The target is a DUF4298 domain-containing protein from Neisseriaceae.

Target sequence: MQDKINQIQDLYRQWQQLQPKLAQAQQDWQQSCAIMQQLNDFYFDGEYREFYEAIENGAKVDLTTQGEYSVMSEDALWNAFHEHQHMAWQRLRSAMAELDPEQ

Starting binder: SKEDAKKAIELAEKLVKIVERKNKKGELTPQVKILITIAAETLASLVKNDLKNYFPELQKKVLKELKKALEEAGFDESVIEAVEEAIEELN

This is the structural model for those sequences.
Amino acid sequence: MQDKINQIQDLYRQWQQLQPKLAQAQQDWQQSCAIMQQLNDFYFDGEYREFYEAIENGAKVDLTTQGEYSVMSEDALWNAFHEHQHMAWQRLRSAMAELDPEQ
Amino acid sequence: SKEDAKKAIELAEKLVKIVERKNKKGELTPQVKILITIAAETLASLVKNDLKNYFPELQKKVLKELKKALEEAGFDESVIEAVEEAIEELN
């Protein structure tokens, strides 16, 4: 009896330690969605193309900034959108599985 | 993709039924509310950013049903607003 109670108490303690991290992760997820909306707008609403053409025509801009992979590259934003979409589907499927285990 | 939009519509329909059932049975525990909020906000994000060009009238219909179910169940305004923003993107 005591050993089982100790085991359950330890699991409960582990949950209490995880809960604020999961709450923070949900807030970070919401922020990431807002960020991706702005990146999506830049990429698809014409400014990406306009800036790309200006750079091809000799505009002087720092594309490496702090040693970063350039957002003006062919694939940086496109890969970010797909990675974020993949994470979105993982979150959605995980939540639905917990809500409806008899899928 | 078109298949992803069909899956999102399917999951949204399931979520509406889950919210309605849990509300009717009084089973909206804090944990269940968190899971529903995660599912609804993530679904709204997918619609807004990735899926809005596929079956927009079907997505709008199911999201309106989801919004109604969340309102009747008394969910926080933040998740309701997230769903409403996705509906607006489909106009």

Every structure and effect on binding described here is a prediction model's best guess, and none has been measured.

## Variant 1: L46H

The binder's Leu46, on helix 2, rests against the target's Ala88 and Trp89, so what happens with the substitution L46H? The variant ranks far lower than the starting design, which remains the baseline. The model can no longer place the binder with confidence, probably because polar histidine suits this hydrophobic patch poorly.

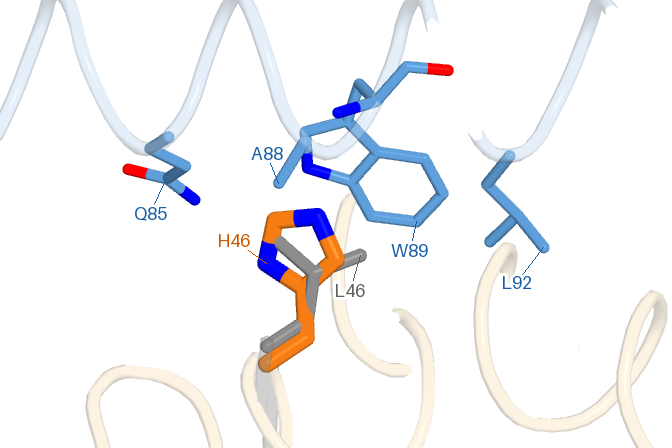
L46H near target Ala88 and Trp89, with the old side chain gray, the new one orange and target residues blue. Each close-up shows one of several predicted models, with close polar atoms joined by dashes; the text counts only contacts that most of the models share.

## Variant 2: T42S

Does it matter if T42S removes a methyl group from the binder's Thr42, which touches target Ala88 and Leu92? It does: this variant ranks higher and becomes the baseline. Ser42 keeps both contacts, and binder Ile38 now reaches target Arg91. The smaller side chain may let the helices settle together more comfortably.

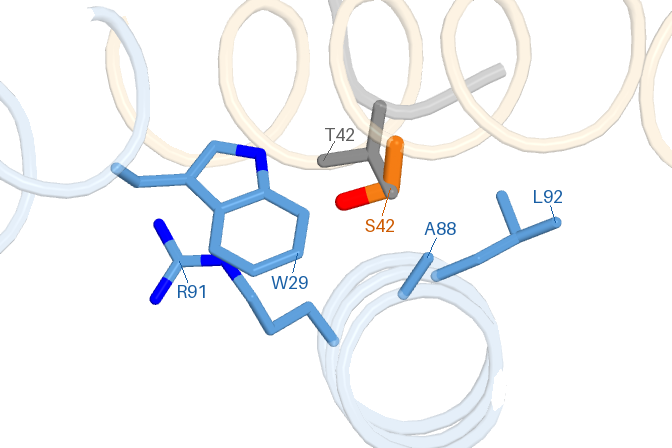
T42S among target Trp29, Ala88, Arg91 and Leu92.

## Variant 3: I38V

What about a similar trim, I38V, where the binder's Ile38 meets target Arg91 and Ala95? The ranking hardly moves, and the baseline keeps isoleucine. Valine touches the same two residues, which suggests that the extra carbon adds little.

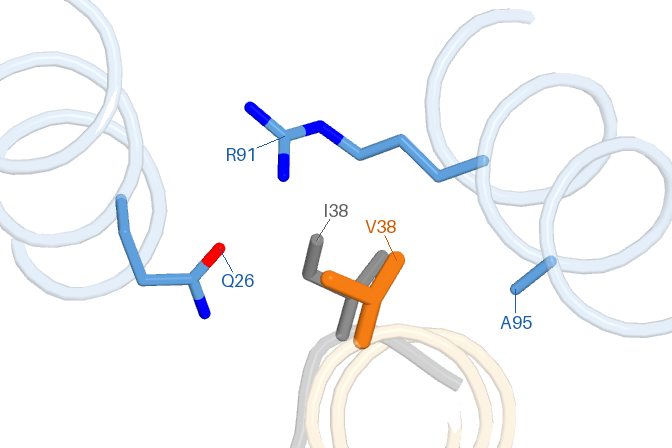
I38V beside target Gln26, Arg91 and Ala95.

## Variant 4: D4A

On binder helix 1, Asp4 lies against target Trp89. How does shortening it with D4A play out? By the model, binding is about as likely as before, so the baseline stands. Alanine only grazes the tryptophan, implying that this contact carries little weight.

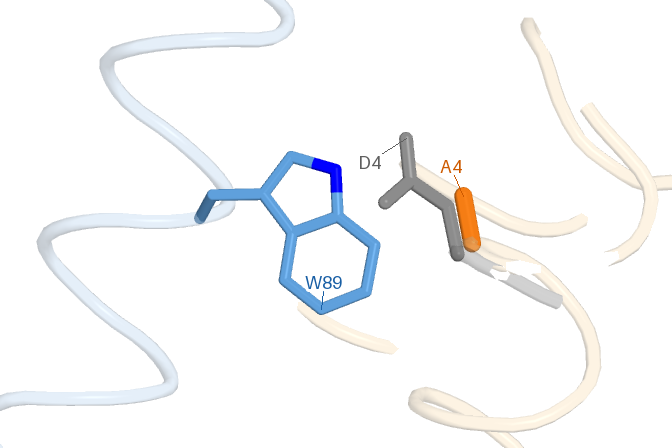
D4A next to target Trp89.

## Variant 5: I36K and I38R

The binder's Ile36 touches target Leu99, and its Ile38 touches target Arg91 and Ala95. What follows when I36K and I38R make both positively charged? The variant is far less likely to bind, by the model, and is dropped. No reliable arrangement of the complex emerges. Lysine beside a leucine and arginine beside another arginine are both plausible causes, but the pair cannot tell us which matters more.

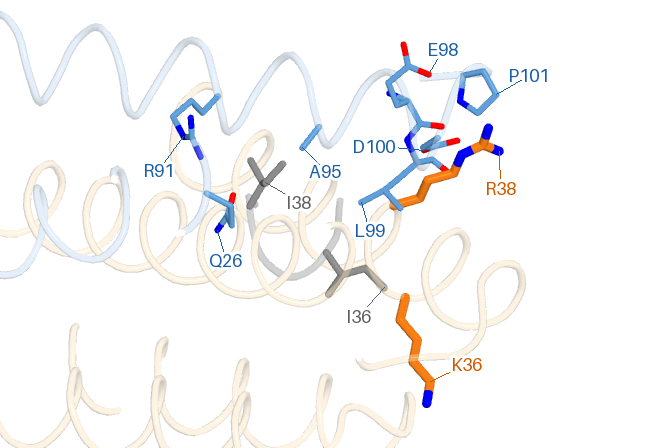
I36K and I38R laid onto the earlier design's pose, near target Arg91, Ala95, Glu98 and Leu99.

## Variant 6: S42T and D50V

S42T returns threonine to the spot against target Ala88 and Leu92, while D50V replaces the binder aspartate touching target Gln85. Where does the pair land? It ranks lower, and neither substitution is kept. Both new residues retain those contacts, but binder Ile38 loses target Arg91. Since this reverses variant 2, threonine is a likely cause, and the effect of valine is unknown.

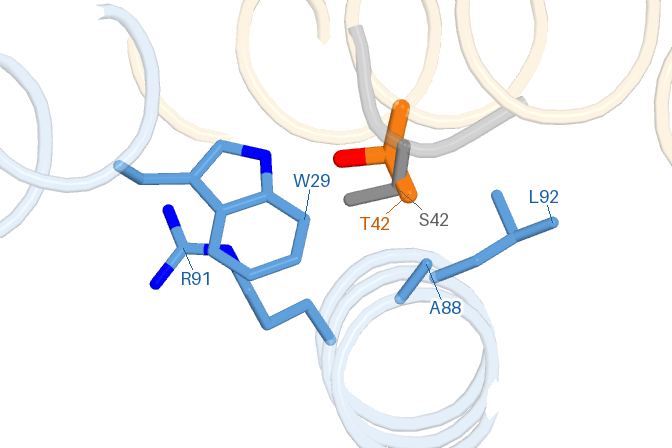
S42T with target Trp29, Ala88, Arg91 and Leu92.

## Variant 7: L35N and N49F

Binder Leu35 sits against target Ala95, Glu98 and Leu99, while binder Asn49 only brushes target Met36, Gln37, Asn40 and Gln85. What comes of making one polar and the other aromatic, with L35N and N49F? The model finds this variant more likely to bind, and both substitutions enter the baseline.

Asn35 keeps the leucine's neighbors, and Phe49 settles onto target Met36, Gln37 and Asn40. Hydrogen bonds also appear from binder Ser45 to target His84 and from binder Lys48 to target Gln37. The ring plausibly covers surface that asparagine scarcely reaches, though neither substitution is tested alone.

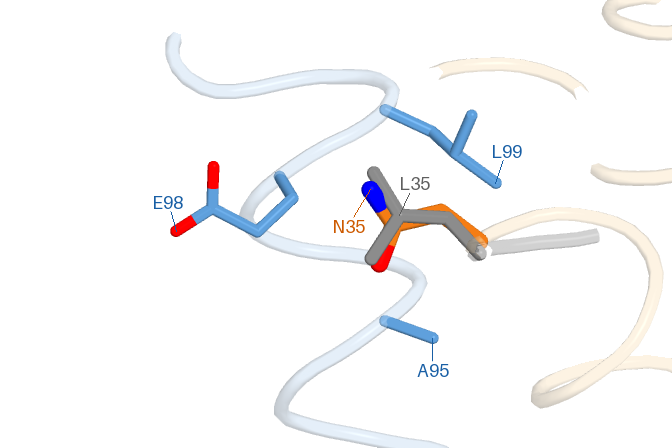
L35N beside target Ala95, Glu98 and Leu99.

## Variant 8: K7E

What does a charge reversal, K7E, do where binder Lys7 leans on target Trp89? The variant ranks about level with the baseline and is set aside. Glu7 keeps the tryptophan contact and adds a salt bridge to target Arg93. Such pairs often gain little when exposed, because water already stabilizes both charges, and that may apply here.

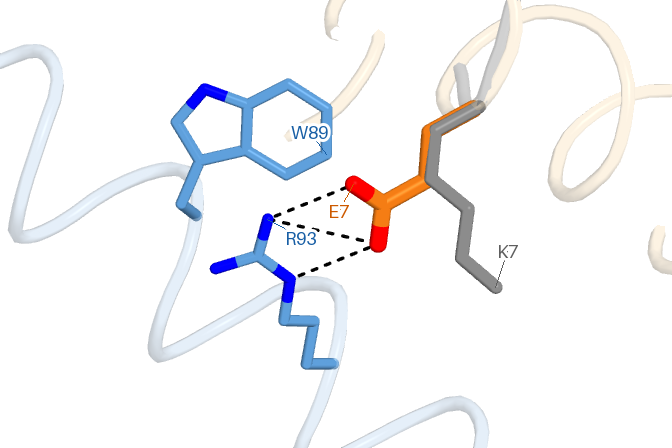
K7E with target Trp89 and Arg93.

## Variant 9: K7E and D50Q

Suppose K7E, beside target Trp89, comes with D50Q, at the binder aspartate touching target Gln85. Is the answer different? No, the ranking is again about the same, and the baseline holds. The salt bridge to target Arg93 returns, while Gln50 keeps its predecessor's contact and hydrogen-bonds to target Trp89. These added polar contacts bring no evident advantage.

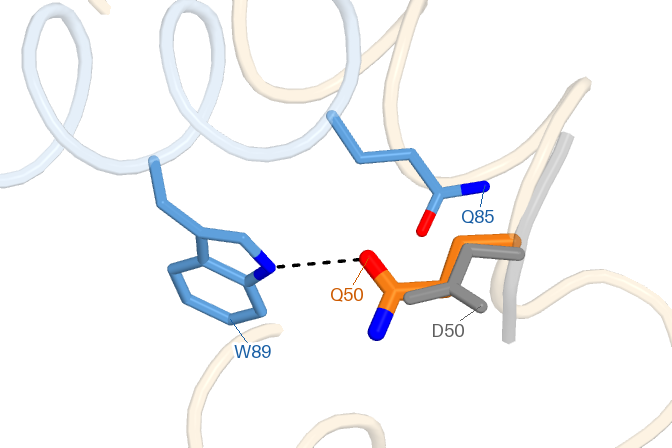
D50Q near target Gln85 and Trp89.

## Variant 10: D50Q

And how does D50Q fare alone, replacing the aspartate against target Gln85? Predicted binding is essentially unchanged, so Asp50 stays. Glutamine again touches target Gln85 and hydrogen-bonds to target Trp89. With each substitution neutral by itself, variant 9 is unlikely to hide a gain cancelled by a loss.

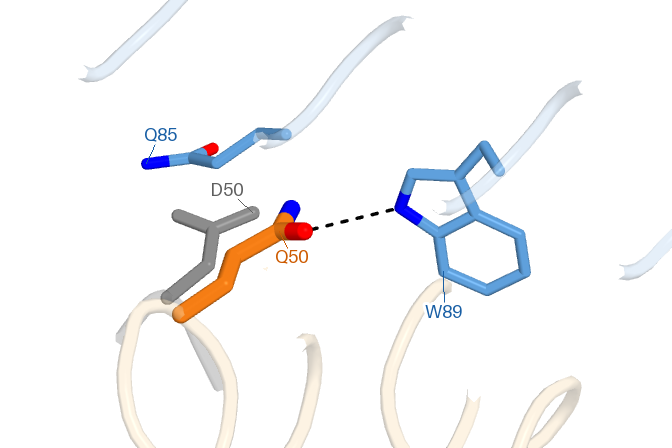
D50Q alongside target Gln85 and Trp89.

## Variant 11: S45N, F49L and D50Y

In the binder, Ser45 hydrogen-bonds to target His84, Phe49 covers target Met36, Gln37 and Asn40, and Asp50 touches target Gln85. What if S45N, F49L and D50Y rework all three? The result ranks roughly even with the baseline and is not carried forward.

Asn45 now touches target Cys33, Leu49 keeps only target Met36 and Gln37, and Tyr50 lies against target Phe81, His84 and Gln85, taking over the hydrogen bond to the histidine. Binder Ser42 loses target Ala88, and binder Lys48 loses its hydrogen bond. Gains and losses may offset each other.

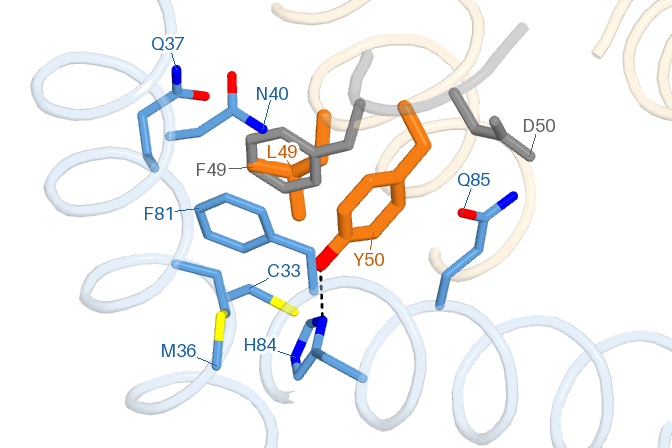
F49L and D50Y with target Met36, Gln37, Asn40, Phe81, His84 and Gln85.

## Variant 12: K14I and I18M

Binder Lys14 hydrogen-bonds to target Gln103, and binder Ile18 touches target Leu99. Do K14I and I18M shift the ranking? Not appreciably, so the baseline is unchanged. Ile14 trades the hydrogen bond for contact with target Met96, Met18 reaches target Leu99 and Asp100, and binder Val32 also meets that leucine. The contacts alone do not explain why this extra packing earns nothing.

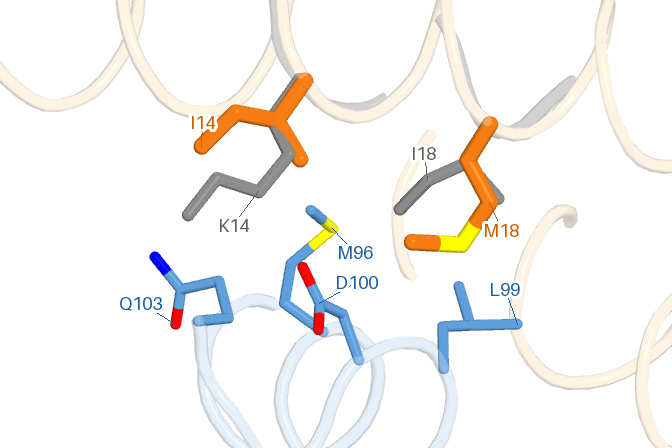
K14I and I18M near target Met96, Leu99, Asp100 and Gln103.

## Variant 13: S42I

Binder Ser42 faces the target's nonpolar Ala88 and Leu92. How does a hydrophobic replacement, S42I, perform? It ranks far lower, and serine stays. Ile42 keeps both contacts and adds target Arg91, but along the binder, Asn35 loses target Ala95, Ile38 loses target Arg91, and Ser45 loses its bond to target His84. The branched side chain probably props the helices apart.

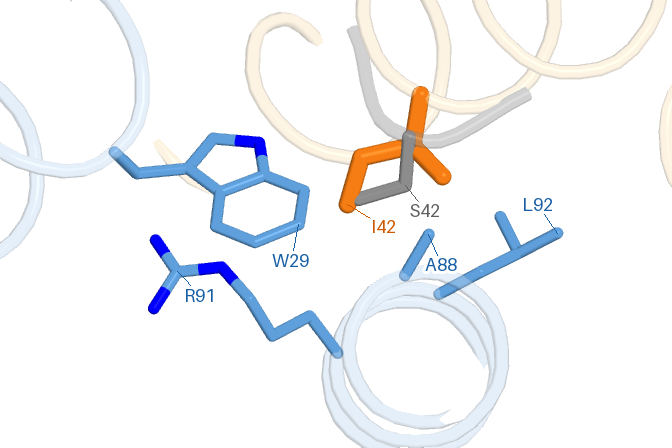
S42I amid target Trp29, Ala88, Arg91 and Leu92.

## Variant 14: E41S

What is the effect of E41S, given that binder Glu41 both touches and hydrogen-bonds to target Gln30? By the model, the variant is about equally likely to bind, and it is not adopted. Serine bonds to target Gln26 instead, so one polar contact seems to stand in for the other.

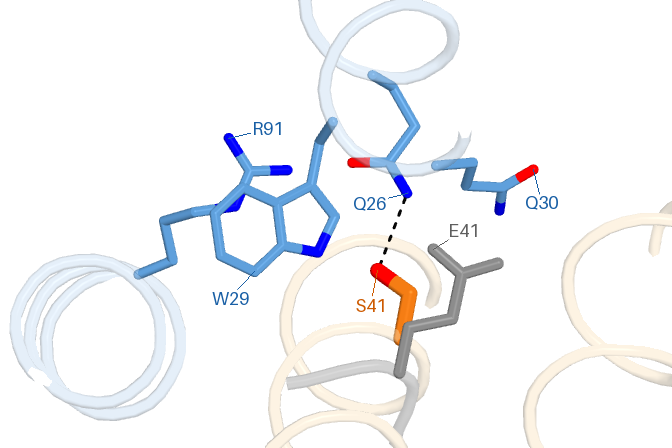
E41S with target Gln26, Trp29, Gln30 and Arg91.

## Variant 15: S42Y

What happens when S42Y puts an aromatic ring where binder Ser42 meets target Ala88 and Leu92? The variant ranks lower and is discarded. Tyrosine keeps those neighbors and adds target Trp29 and Arg91, yet the same surrounding contacts vanish as with isoleucine. Because the larger tyrosine costs less than isoleucine, branching near the backbone may matter as well as size.

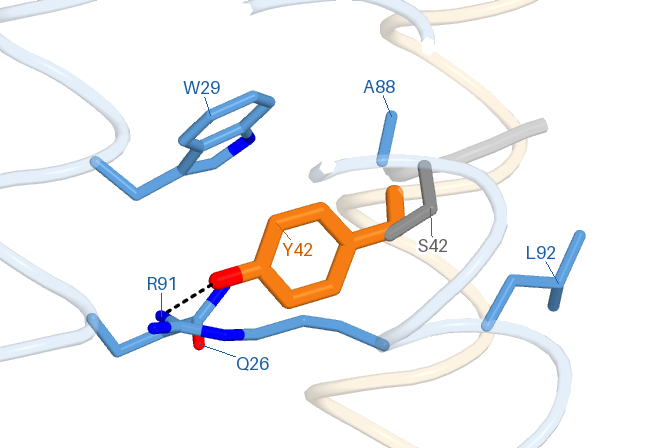
S42Y among target Gln26, Trp29, Ala88, Arg91 and Leu92.

## Variant 16: I34L, I38V and E41S

In the binder, Ile34 has no consistent target contact, Ile38 touches target Arg91 and Ala95, and Glu41 bonds to target Gln30. What do I34L, I38V and E41S do together? The combination ranks higher and becomes the baseline.

Leu34 reaches target Leu22 and Gln26, Val38 adds that glutamine to its contacts, and Ser41 hydrogen-bonds to it. Ser78, on binder helix 4, now bonds to target Gln30, while binder Asn35 loses target Ala95. I38V and E41S each change little alone, so the gain may come from Leu34 or from the three fitting together around target Gln26.

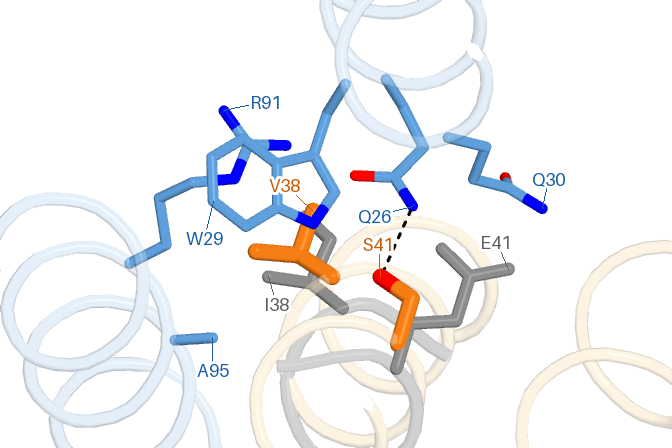
I38V and E41S beside target Gln26, Gln30, Arg91 and Ala95.

## What the predictions favor

The best design overall is variant 16, which carries I34L, L35N, I38V, E41S, T42S and N49F. It ranks far higher than the start, and its interface is confidently predicted.

Final binder: SKEDAKKAIELAEKLVKIVERKNKKGELTPQVKLNITVAASSLASLVKFDLKNYFPELQKKVLKELKKALEEAGFDESVIEAVEEAIEELN

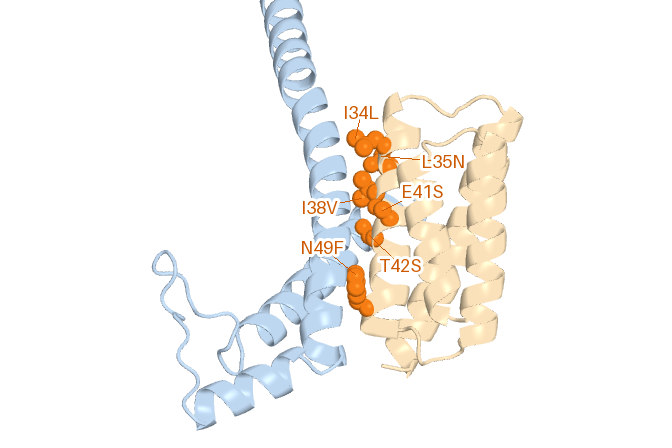
The whole final complex, with the target pale blue, the binder pale orange and side chains that differ from the start as orange spheres.

The predictions favor a hydrophobic binder face along the target's Ala88, Trp89, Leu92, Met96 and Leu99. Binder Leu11, Leu15, Ile18, Ile36, Leu43 and Leu46 supply it, with valine or isoleucine at position 38. Within that face, position 42 does best with a small, unbranched serine.

They also favor combinations that extend the interface, placing binder Phe49 against target Met36, Gln37 and Asn40, and binder Leu34, Val38 and Ser41 around target Gln26. Binder Lys48 and Ser78 add hydrogen bonds to target Gln37 and Gln30. Binder positions 4, 7, 14, 18 and 50 appear more tolerant, and new contacts there bring no clear predicted gain.

The changes to avoid in the binder, by the model, are histidine at 46, positive charges at 36 and 38 together, and branched or bulky side chains at 42, which appear to cost their neighbors contacts.